# Designing a minibinder against a high-potential iron-sulfur protein

A methionine sits on a helix of our target, its flexible, oily side chain a turn away from a charged aspartate. The target is a high-potential iron-sulfur protein from a Myxococcales bacterium, possibly just one domain of it, and the binder is a helical protein of 83 residues.

The target sequence is MATVLIAPSALLGCGKKSLTCTDTAGLSADEVNMRTVLGYVDLSGDPAKPCSTCQLYKPAAPDQCGGCQIMKGPVHPAGTCKSWAKKA

The starting binder is QSLRERRRRDEREFLRILDRYAERFARVAVEWPDAGLGRARFIDIYEKLYEKNYGYASPRATRMIEDFYENKVRPLIRRLRAQ

This is the structural model for those sequences.
């Protein structure tokens, strides 16, 4: 409780090991640039629109990065991008 | 190399990049029609990618992207919808 208040850990990740989905090794330069163009971030600023609720999200195991139908590279379930679209 | 020669090289490379994205974009646009992946979105995304890749905006590149959509992507979308 006090350590969370002192550290801004809720937005930056807390605990022993948090999932991050920013490793783009193996992607070509245009594939990396596409992530930037689509505005991908690992943690959504809008908790109502995480990648996990987007119809374009490709799920993986619960503790792993998923994917996106229109973007290469790992996608955090709590992340988002400009093309977020609610599941139908 | 002249500026014109560099821009022609960038354009040739970018056409190859567009070819790598065309089928996936078309399939996603058909399978998820509510995702808003139409002509305007295609052009917006790939104009920005061109500028990010090469460091300059280009009306020629925009026309190239528009032509690519009309000649390659739109026919793919139409064919996939007919299946």
């Amino acid at each position: 409780m006090a350590t969370v208040l002192i550290a801004p850990s809720a937005l930056l990740g807390c605990g022993k090991k948090s999932l991050t989905c920013t490793d783009t090794a193996g992607l070509s330069a245009d594939e990396v640039n596409m992530r930037t163009v689509l505005g991908y971030v690992d943690l959504s600023g809008d908790p109502a629109k995480p990648c996990s609720t987007c119809q374009l999200y490709k799920p993986a195991a619960p503790d792993q990065c998923g994917g996106c139908q229109i973007m290469k590279g790992p996608v955090h379930p709590a992340g988002t991008c400009k093309s977020w679209a609610k599941k139908a | 190399q002249s500026l014109r020669e560099r821009r022609r090289r960038d354009e040739r490379e970018f056409l190859r990049i567009l070819d790598r994205y065309a089928e996936r974009f078309a399939r996603v646009a058909v399978e998820w029609p509510d995702a808003g992946l139409g002509r305007a979105r295609f052009i917006d995304i790939y104009e920005k990618l061109y500028e990010k890749n090469y460091g300059y905006a280009s009306p020629r590149a925009t026309r190239m992207i528009e032509d690519f959509y009309e000649n390659k992507v739109r026919p793919l979308i139409r064919r996939l919808r007919a299946q």

Every structure and binding outcome here comes from computer prediction, with nothing measured at the bench.

At the outset, the binder's first two helices meet the target helix bearing that methionine, M34, and the aspartate, D30. The first helix and the loop after it also reach target loops at Q55, L56, Q69 and I70. Each step makes two swaps in the best binder so far, the current lead.

## 1. L37I and P75G

Binder loop residue L37 grazes target I70, while P75, in the third helix, has no lasting contact. Suppose someone claims that L37I with P75G improves on the start. Agree or disagree?

Agree: predicted binding is better, and both swaps are kept. I37 rests against target L56, and binder A35 picks up target Q55. The branched isoleucine may seat the loop better, though G75, still out of contact, could matter indirectly.

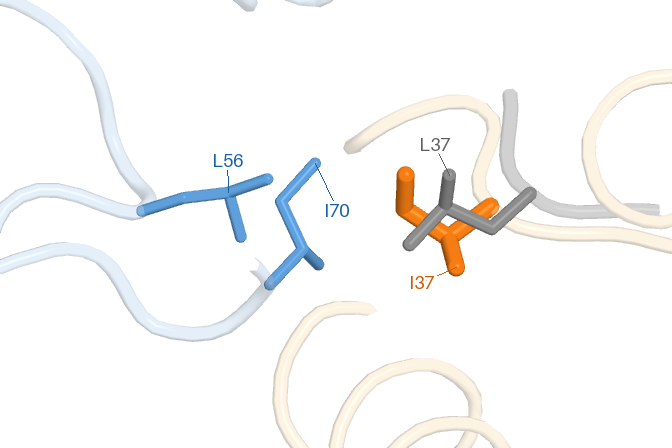
L37I beside target L56 and I70, with the old side chain gray, the new one orange and target residues blue. These views use one predicted model apiece and draw its polar contacts as dashes; the discussion ignores those that don't recur across predictions.

## 2. R24S and V28T

In the binder's first helix, R24 brushes target Q69, and V28 lies against Q69 and I70. Say we introduce R24S and V28T. Gain, loss or no real change?

A large predicted loss. S24 still only brushes Q69, and T28 keeps just I70. Serine gives up arginine's reach and threonine brings a hydroxyl to a greasy contact, so either could be responsible.

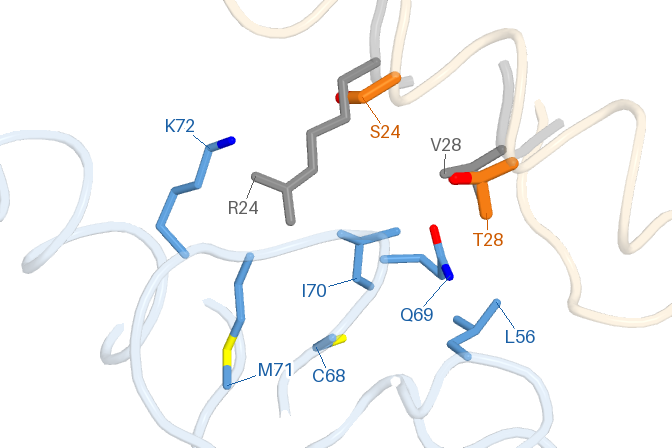
V28T and R24S near target L56, Q69, I70 and K72.

## 3. K48Q and N53L

In the second helix, binder K48 leans on target V37, and N53 hydrogen-bonds to target N33. After K48Q and N53L, how does the binder compare with the current lead?

It is predicted to bind better, and becomes the current lead. Q48 keeps V37, while L53 trades the hydrogen bond for contact with target A29 and D30. Added nonpolar contact may help, as may removing a positive charge that began near target K82.

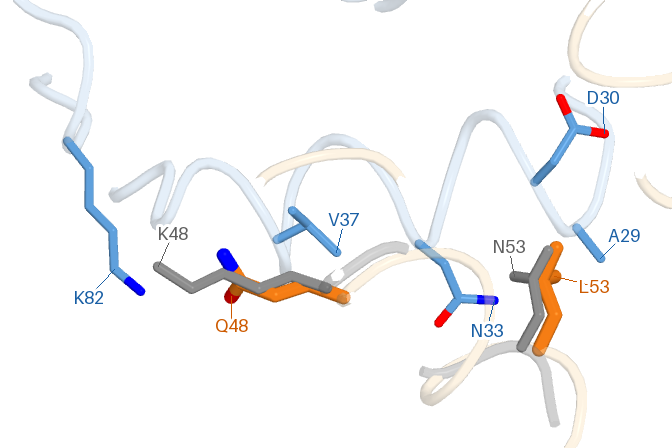
N53L and K48Q with target A29, D30, N33, V37 and K82.

## 4. W32N and L53F

Binder loop residue W32 covers target Q55, L56 and Q69 and hydrogen-bonds to the Q55 backbone. L53 touches target A29 and D30. Would you agree that W32N with L53F makes a better binder?

The prediction disagrees: it binds worse. F53 keeps the same partners. N32 hydrogen-bonds to Q55 and Q69, but binder A35 loses Q55 and L56, and R24 loses a hydrogen bond to Q69. Perhaps a small amide supports the loop less well than a ring.

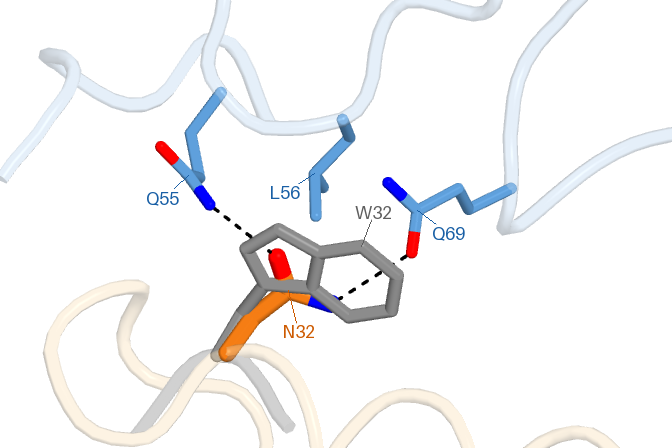
W32N among target Q55, L56 and Q69.

## 5. W32H and K52Q

Binder W32 still spans target Q55, L56 and Q69, and K52 lies against target N33. If we build in W32H and K52Q, does binding rise, fall or hold?

It falls in the prediction. H32 hydrogen-bonds to both target glutamines and Q52 adds target V37, but A35 leaves L56 and R24 loses its bond to Q69. These mixed changes single out neither swap.

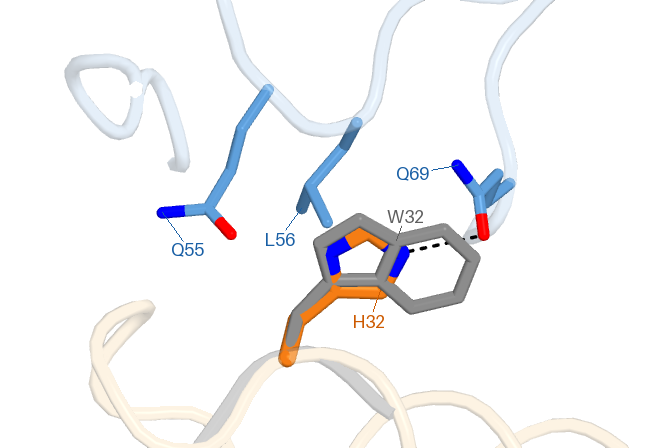
W32H with target Q55, L56 and Q69.

## 6. I17L and I45K

Binder I17, in the first helix, touches target D30. I45, in the second, nestles against target M34 and L38. How do I17L and I45K fare against the current lead?

Predicted binding is far worse, and the binder finds no reliable placement. Lysine is the likelier cause, since it brings charge to a hydrophobic patch, although the milder I17L is not tested alone.

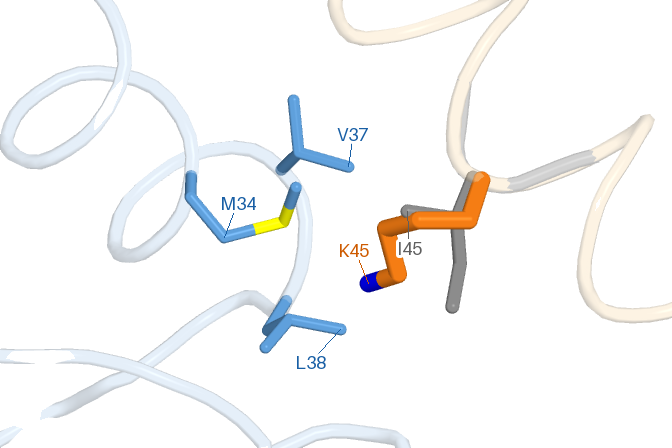
I45K laid onto the earlier design's pose, near target M34, V37 and L38.

## 7. V28M and Q48F

Binder V28 sits against target Q69 and I70, and Q48 against target V37. Someone proposes that V28M with Q48F binds better. Do you agree?

The prediction says far worse, with no trustworthy arrangement of the complex. Both side chains grow, so crowding is conceivable, but there are no dependable contacts to check.

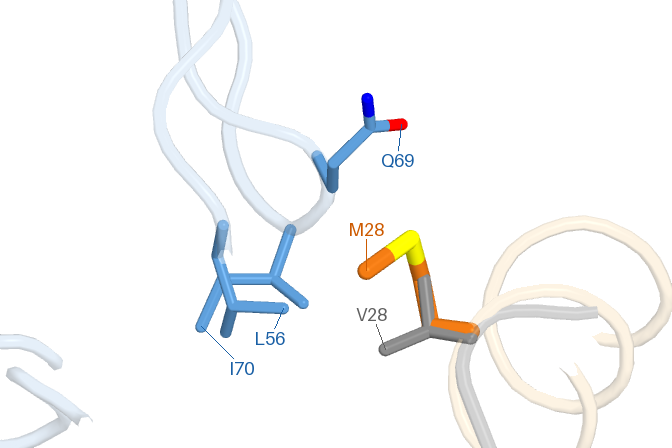
V28M laid onto the earlier design's pose, beside target L56, Q69 and I70.

## 8. V28A and W32H

Binder V28 and W32 share target Q69, with V28 also touching I70, and W32 touching Q55 and L56. Say we make V28A and W32H. Gain, loss or neither?

A predicted loss. A28 no longer reaches I70. H32 hydrogen-bonds to Q55 and Q69, while binder A35 loses Q55 and L56. Shrinking both neighbors may leave this surface underfilled.

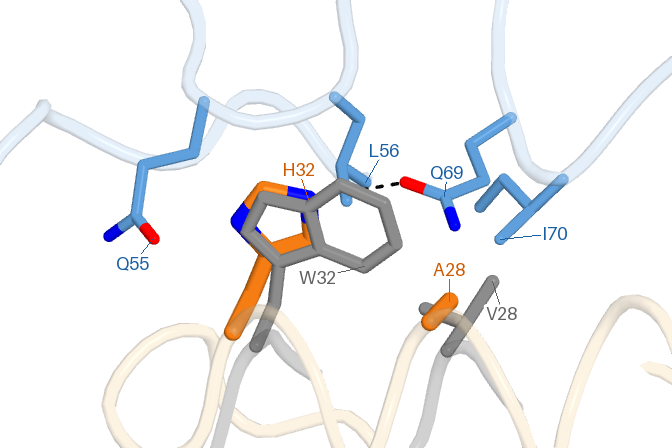
W32H and V28A facing target Q55, L56, Q69 and I70.

## 9. Y21E and I45V

Binder Y21, in the first helix, hydrogen-bonds to target D30 and shares target M34 with I45, which also touches L38. Following Y21E and I45V, where does the binder stand?

Below the current lead in predicted binding. E21 loses M34 and puts negative charge near D30, while the shorter V45 loses L38. Repulsion and thinner hydrophobic cover are both plausible costs.

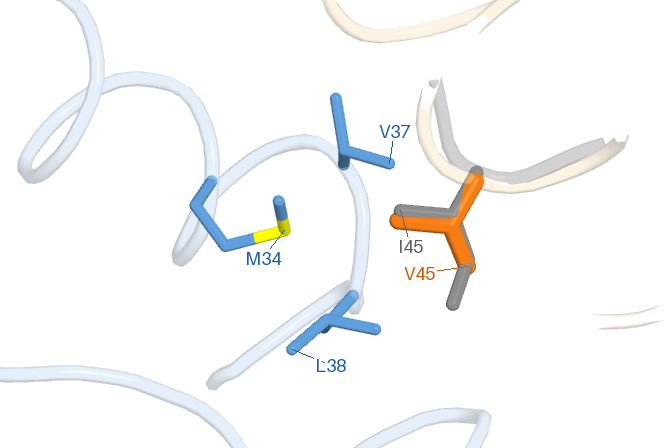
I45V beside target M34, V37 and L38.

## 10. W32H and Y46M

Binder W32 lies over target Q55, L56 and Q69, and Y46, in the second helix, meets target M34. Is it fair to claim that W32H with Y46M improves binding?

Yes, by prediction, and this becomes the current lead. H32 hydrogen-bonds to both glutamines, and M46 keeps M34. Binder R20 gains a hydrogen bond to target S28, and R24 exchanges its bond to Q69 for close contact with Q69 and I70.

Because W32H also appears in losing pairs, the gain may come from a flexible methionine fitting M34 better, or from the combination.

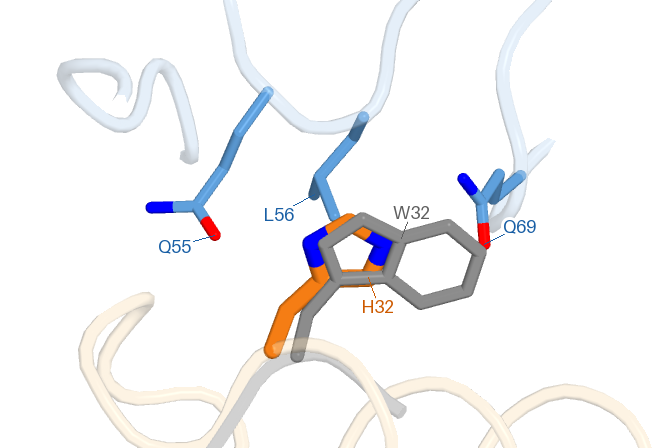
W32H alongside target Q55, L56 and Q69.

## 11. D34E and L49I

Binder loop residue D34 hydrogen-bonds to target Q55. L49, in the second helix, spans target D30, N33, M34 and V37. Say we try D34E and L49I. Gain, loss or no real change?

No real predicted change, so the current lead stays. E34 keeps the bond. I49 loses V37 and binder M46 loses M34, but Y21 gains hydrogen bonds to target E31 and the D30 backbone, which may compensate.

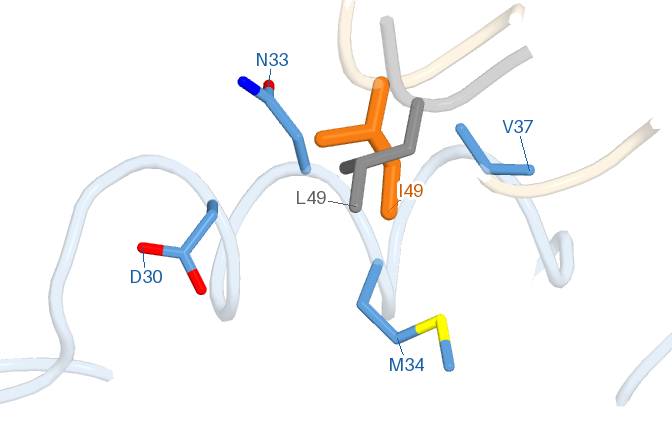
L49I with target D30, N33, M34 and V37.

## 12. V28A and I37L

Binder V28 now rests on target L56 and I70, while I37 skims those two and target S83. How does V28A with I37L compare?

It is predicted to bind worse. L37 settles against L56 and I70, but A28 leaves both for Q69. The valine's lost bulk is a reasonable suspect, though undoing L37I may contribute.

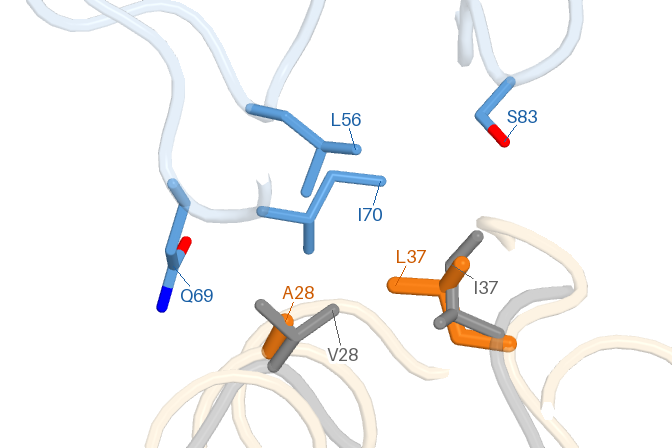
V28A and I37L near target L56, Q69, I70 and S83.

## 13. M46L and L53F

Binder M46 touches target M34, and L53 touches target A29 and D30. Agree or disagree that M46L with L53F is an improvement?

Disagree: predicted binding is about equal, and neither is kept. L46 only grazes M34, while F53 retains its partners. Binder Y21 gains hydrogen bonds here too, possibly offsetting looser contact elsewhere.

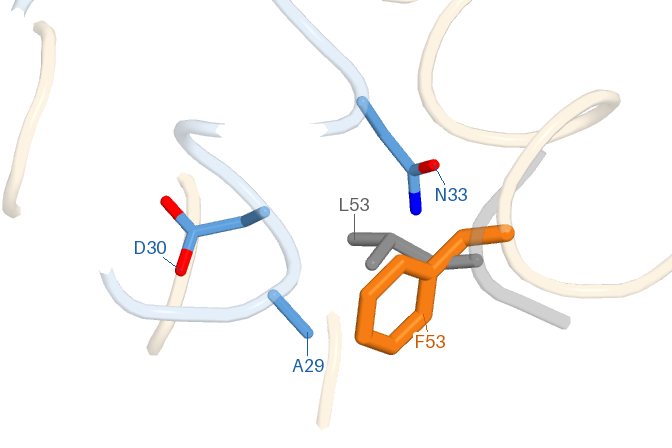
L53F beside target A29, D30 and N33.

## 14. V28A and M46F

Binder V28 meets target L56 and I70, and M46 meets target M34. With V28A and M46F built in, should we expect a gain, a loss or little change?

The model gives a loss. F46 keeps M34, but A28 again touches only Q69, and binder Y21 and D34 lose their hydrogen bonds to the target. Every pair containing V28A has lost, which suggests alanine is too small, without clearing the phenylalanine.

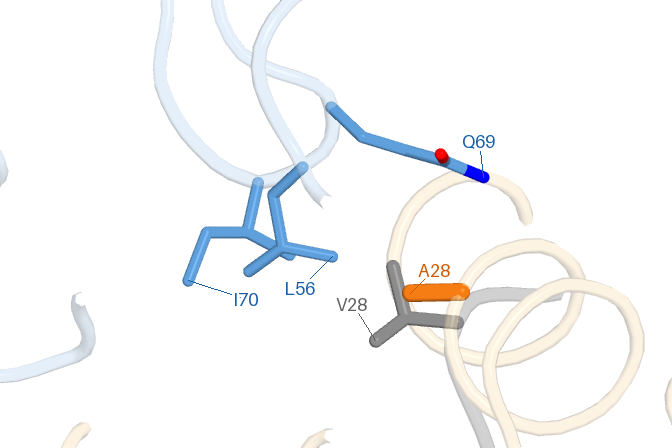
V28A facing target L56, Q69 and I70.

## 15. D44E and Y69W

Binder D44, in the second helix, and Y69, in the third, make no persistent target contact. After D44E and Y69W, how does binding compare?

It is predicted to be comparable, and the current lead stands. Neither new side chain engages the target, as we might expect of similar chemistry away from the interface.

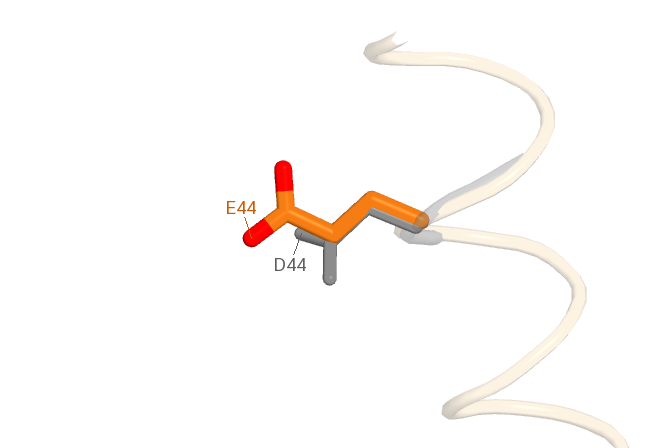
D44E, with no target residue close enough to be drawn.

## 16. R20E and A35E

Binder R20, in the first helix, forms salt bridges with target D30 and E31 and hydrogen-bonds to S28. A35, in the loop, touches target Q55. Would you back the claim that R20E with A35E binds better?

Predicted binding is far worse. E20 replaces the salt bridges with like charge beside D30, and E35 only skims target Q55, K86 and K87. Charge reversal is the likeliest explanation, though the swaps are not separated.

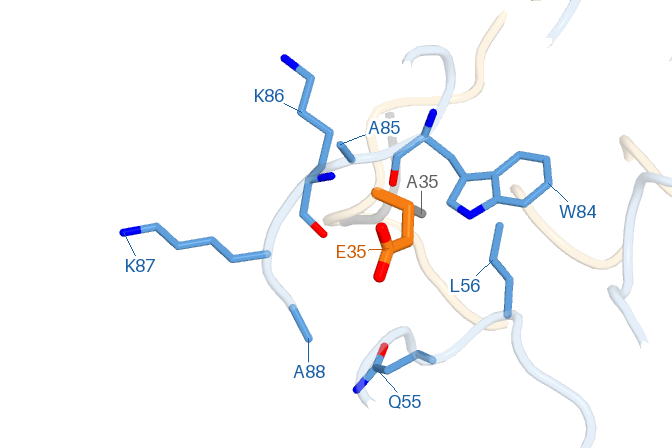
A35E near target Q55, L56, K86 and K87.

## 17. R24V and I45E

Binder R24 stretches along target Q69, I70 and K72, despite sharing the lysine's charge. I45 lies on target M34 and L38. Say we make R24V and I45E. Gain, loss or neither?

A large predicted loss, with no credible binding pose. Both charges tried at 45 now accompany this result, suggesting that the patch needs a hydrophobic partner. Yet shortening R24 also accompanies a large loss in step 2.

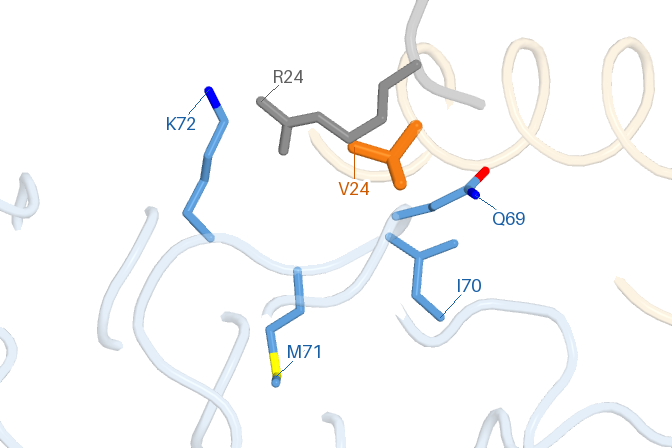
R24V beside target Q69, I70, M71 and K72.

## 18. R20Y and D34Q

Binder R20 pairs with target D30 and E31, and binder D34 hydrogen-bonds to target Q55. Following R20Y and D34Q, how does the binder compare with the current lead?

It is predicted to bind far worse. Y20 hydrogen-bonds to E31 but cannot form salt bridges, and Q34 merely brushes target Q55 and A88. Together with step 16, this suggests that positive charge at 20 matters, though the lost bond to Q55 may add to the cost.

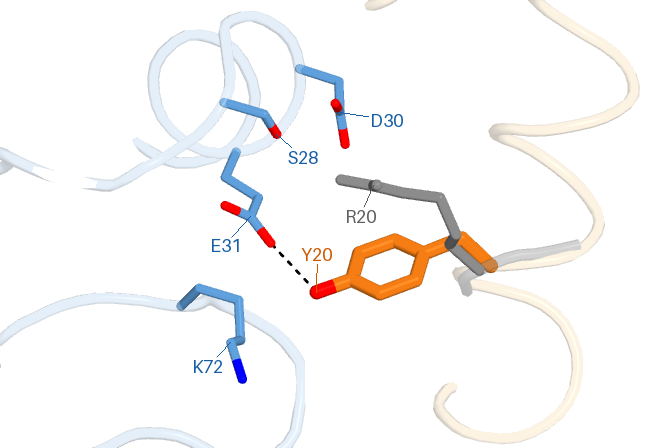
R20Y with target S28, D30, E31 and K72.

## What does this target want?

The best design comes from step 10 and carries W32H, L37I, Y46M, K48Q, N53L and P75G. It is predicted to bind far better than the start, with a confidently modelled interface.

Its sequence is QSLRERRRRDEREFLRILDRYAERFARVAVEHPDAGIGRARFIDIMEQLYEKLYGYASPRATRMIEDFYENKVRGLIRRLRAQ

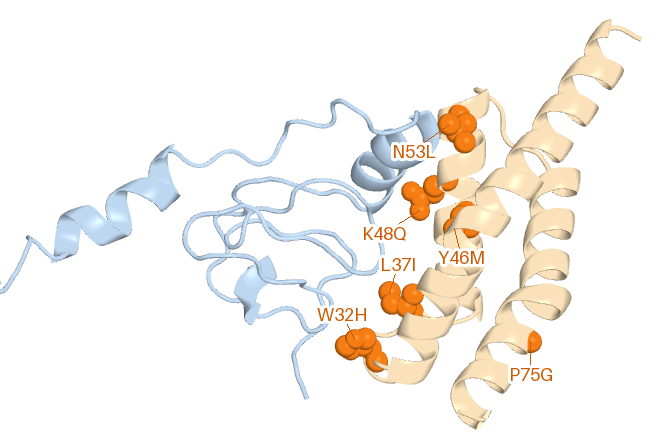
The final complex, with the target pale blue, the binder pale orange and side chains that differ from the start as orange spheres.

Since swaps come in pairs, preferences at single positions remain inferences. Around target M34, V37 and L38, the predictions favor hydrophobic cover from binder I45, M46 and L49, with neutral Q48 alongside. At target D30 and E31 they favor positive R20 and hydrogen-bonding Y21, with a nonpolar residue at binder position 53 over target A29.

Across target L56, Q69 and I70, they favor a compact valine at binder position 28 and a long arginine at 24. Target Q55 takes hydrogen bonds from an acidic residue at binder position 34 and from H32, which is favored only in company with M46.

In the binder, the predictions argue against charge at 45, acids at 20 or 21, losing the arginine at 20 or 24, and making V28 smaller, larger or more polar.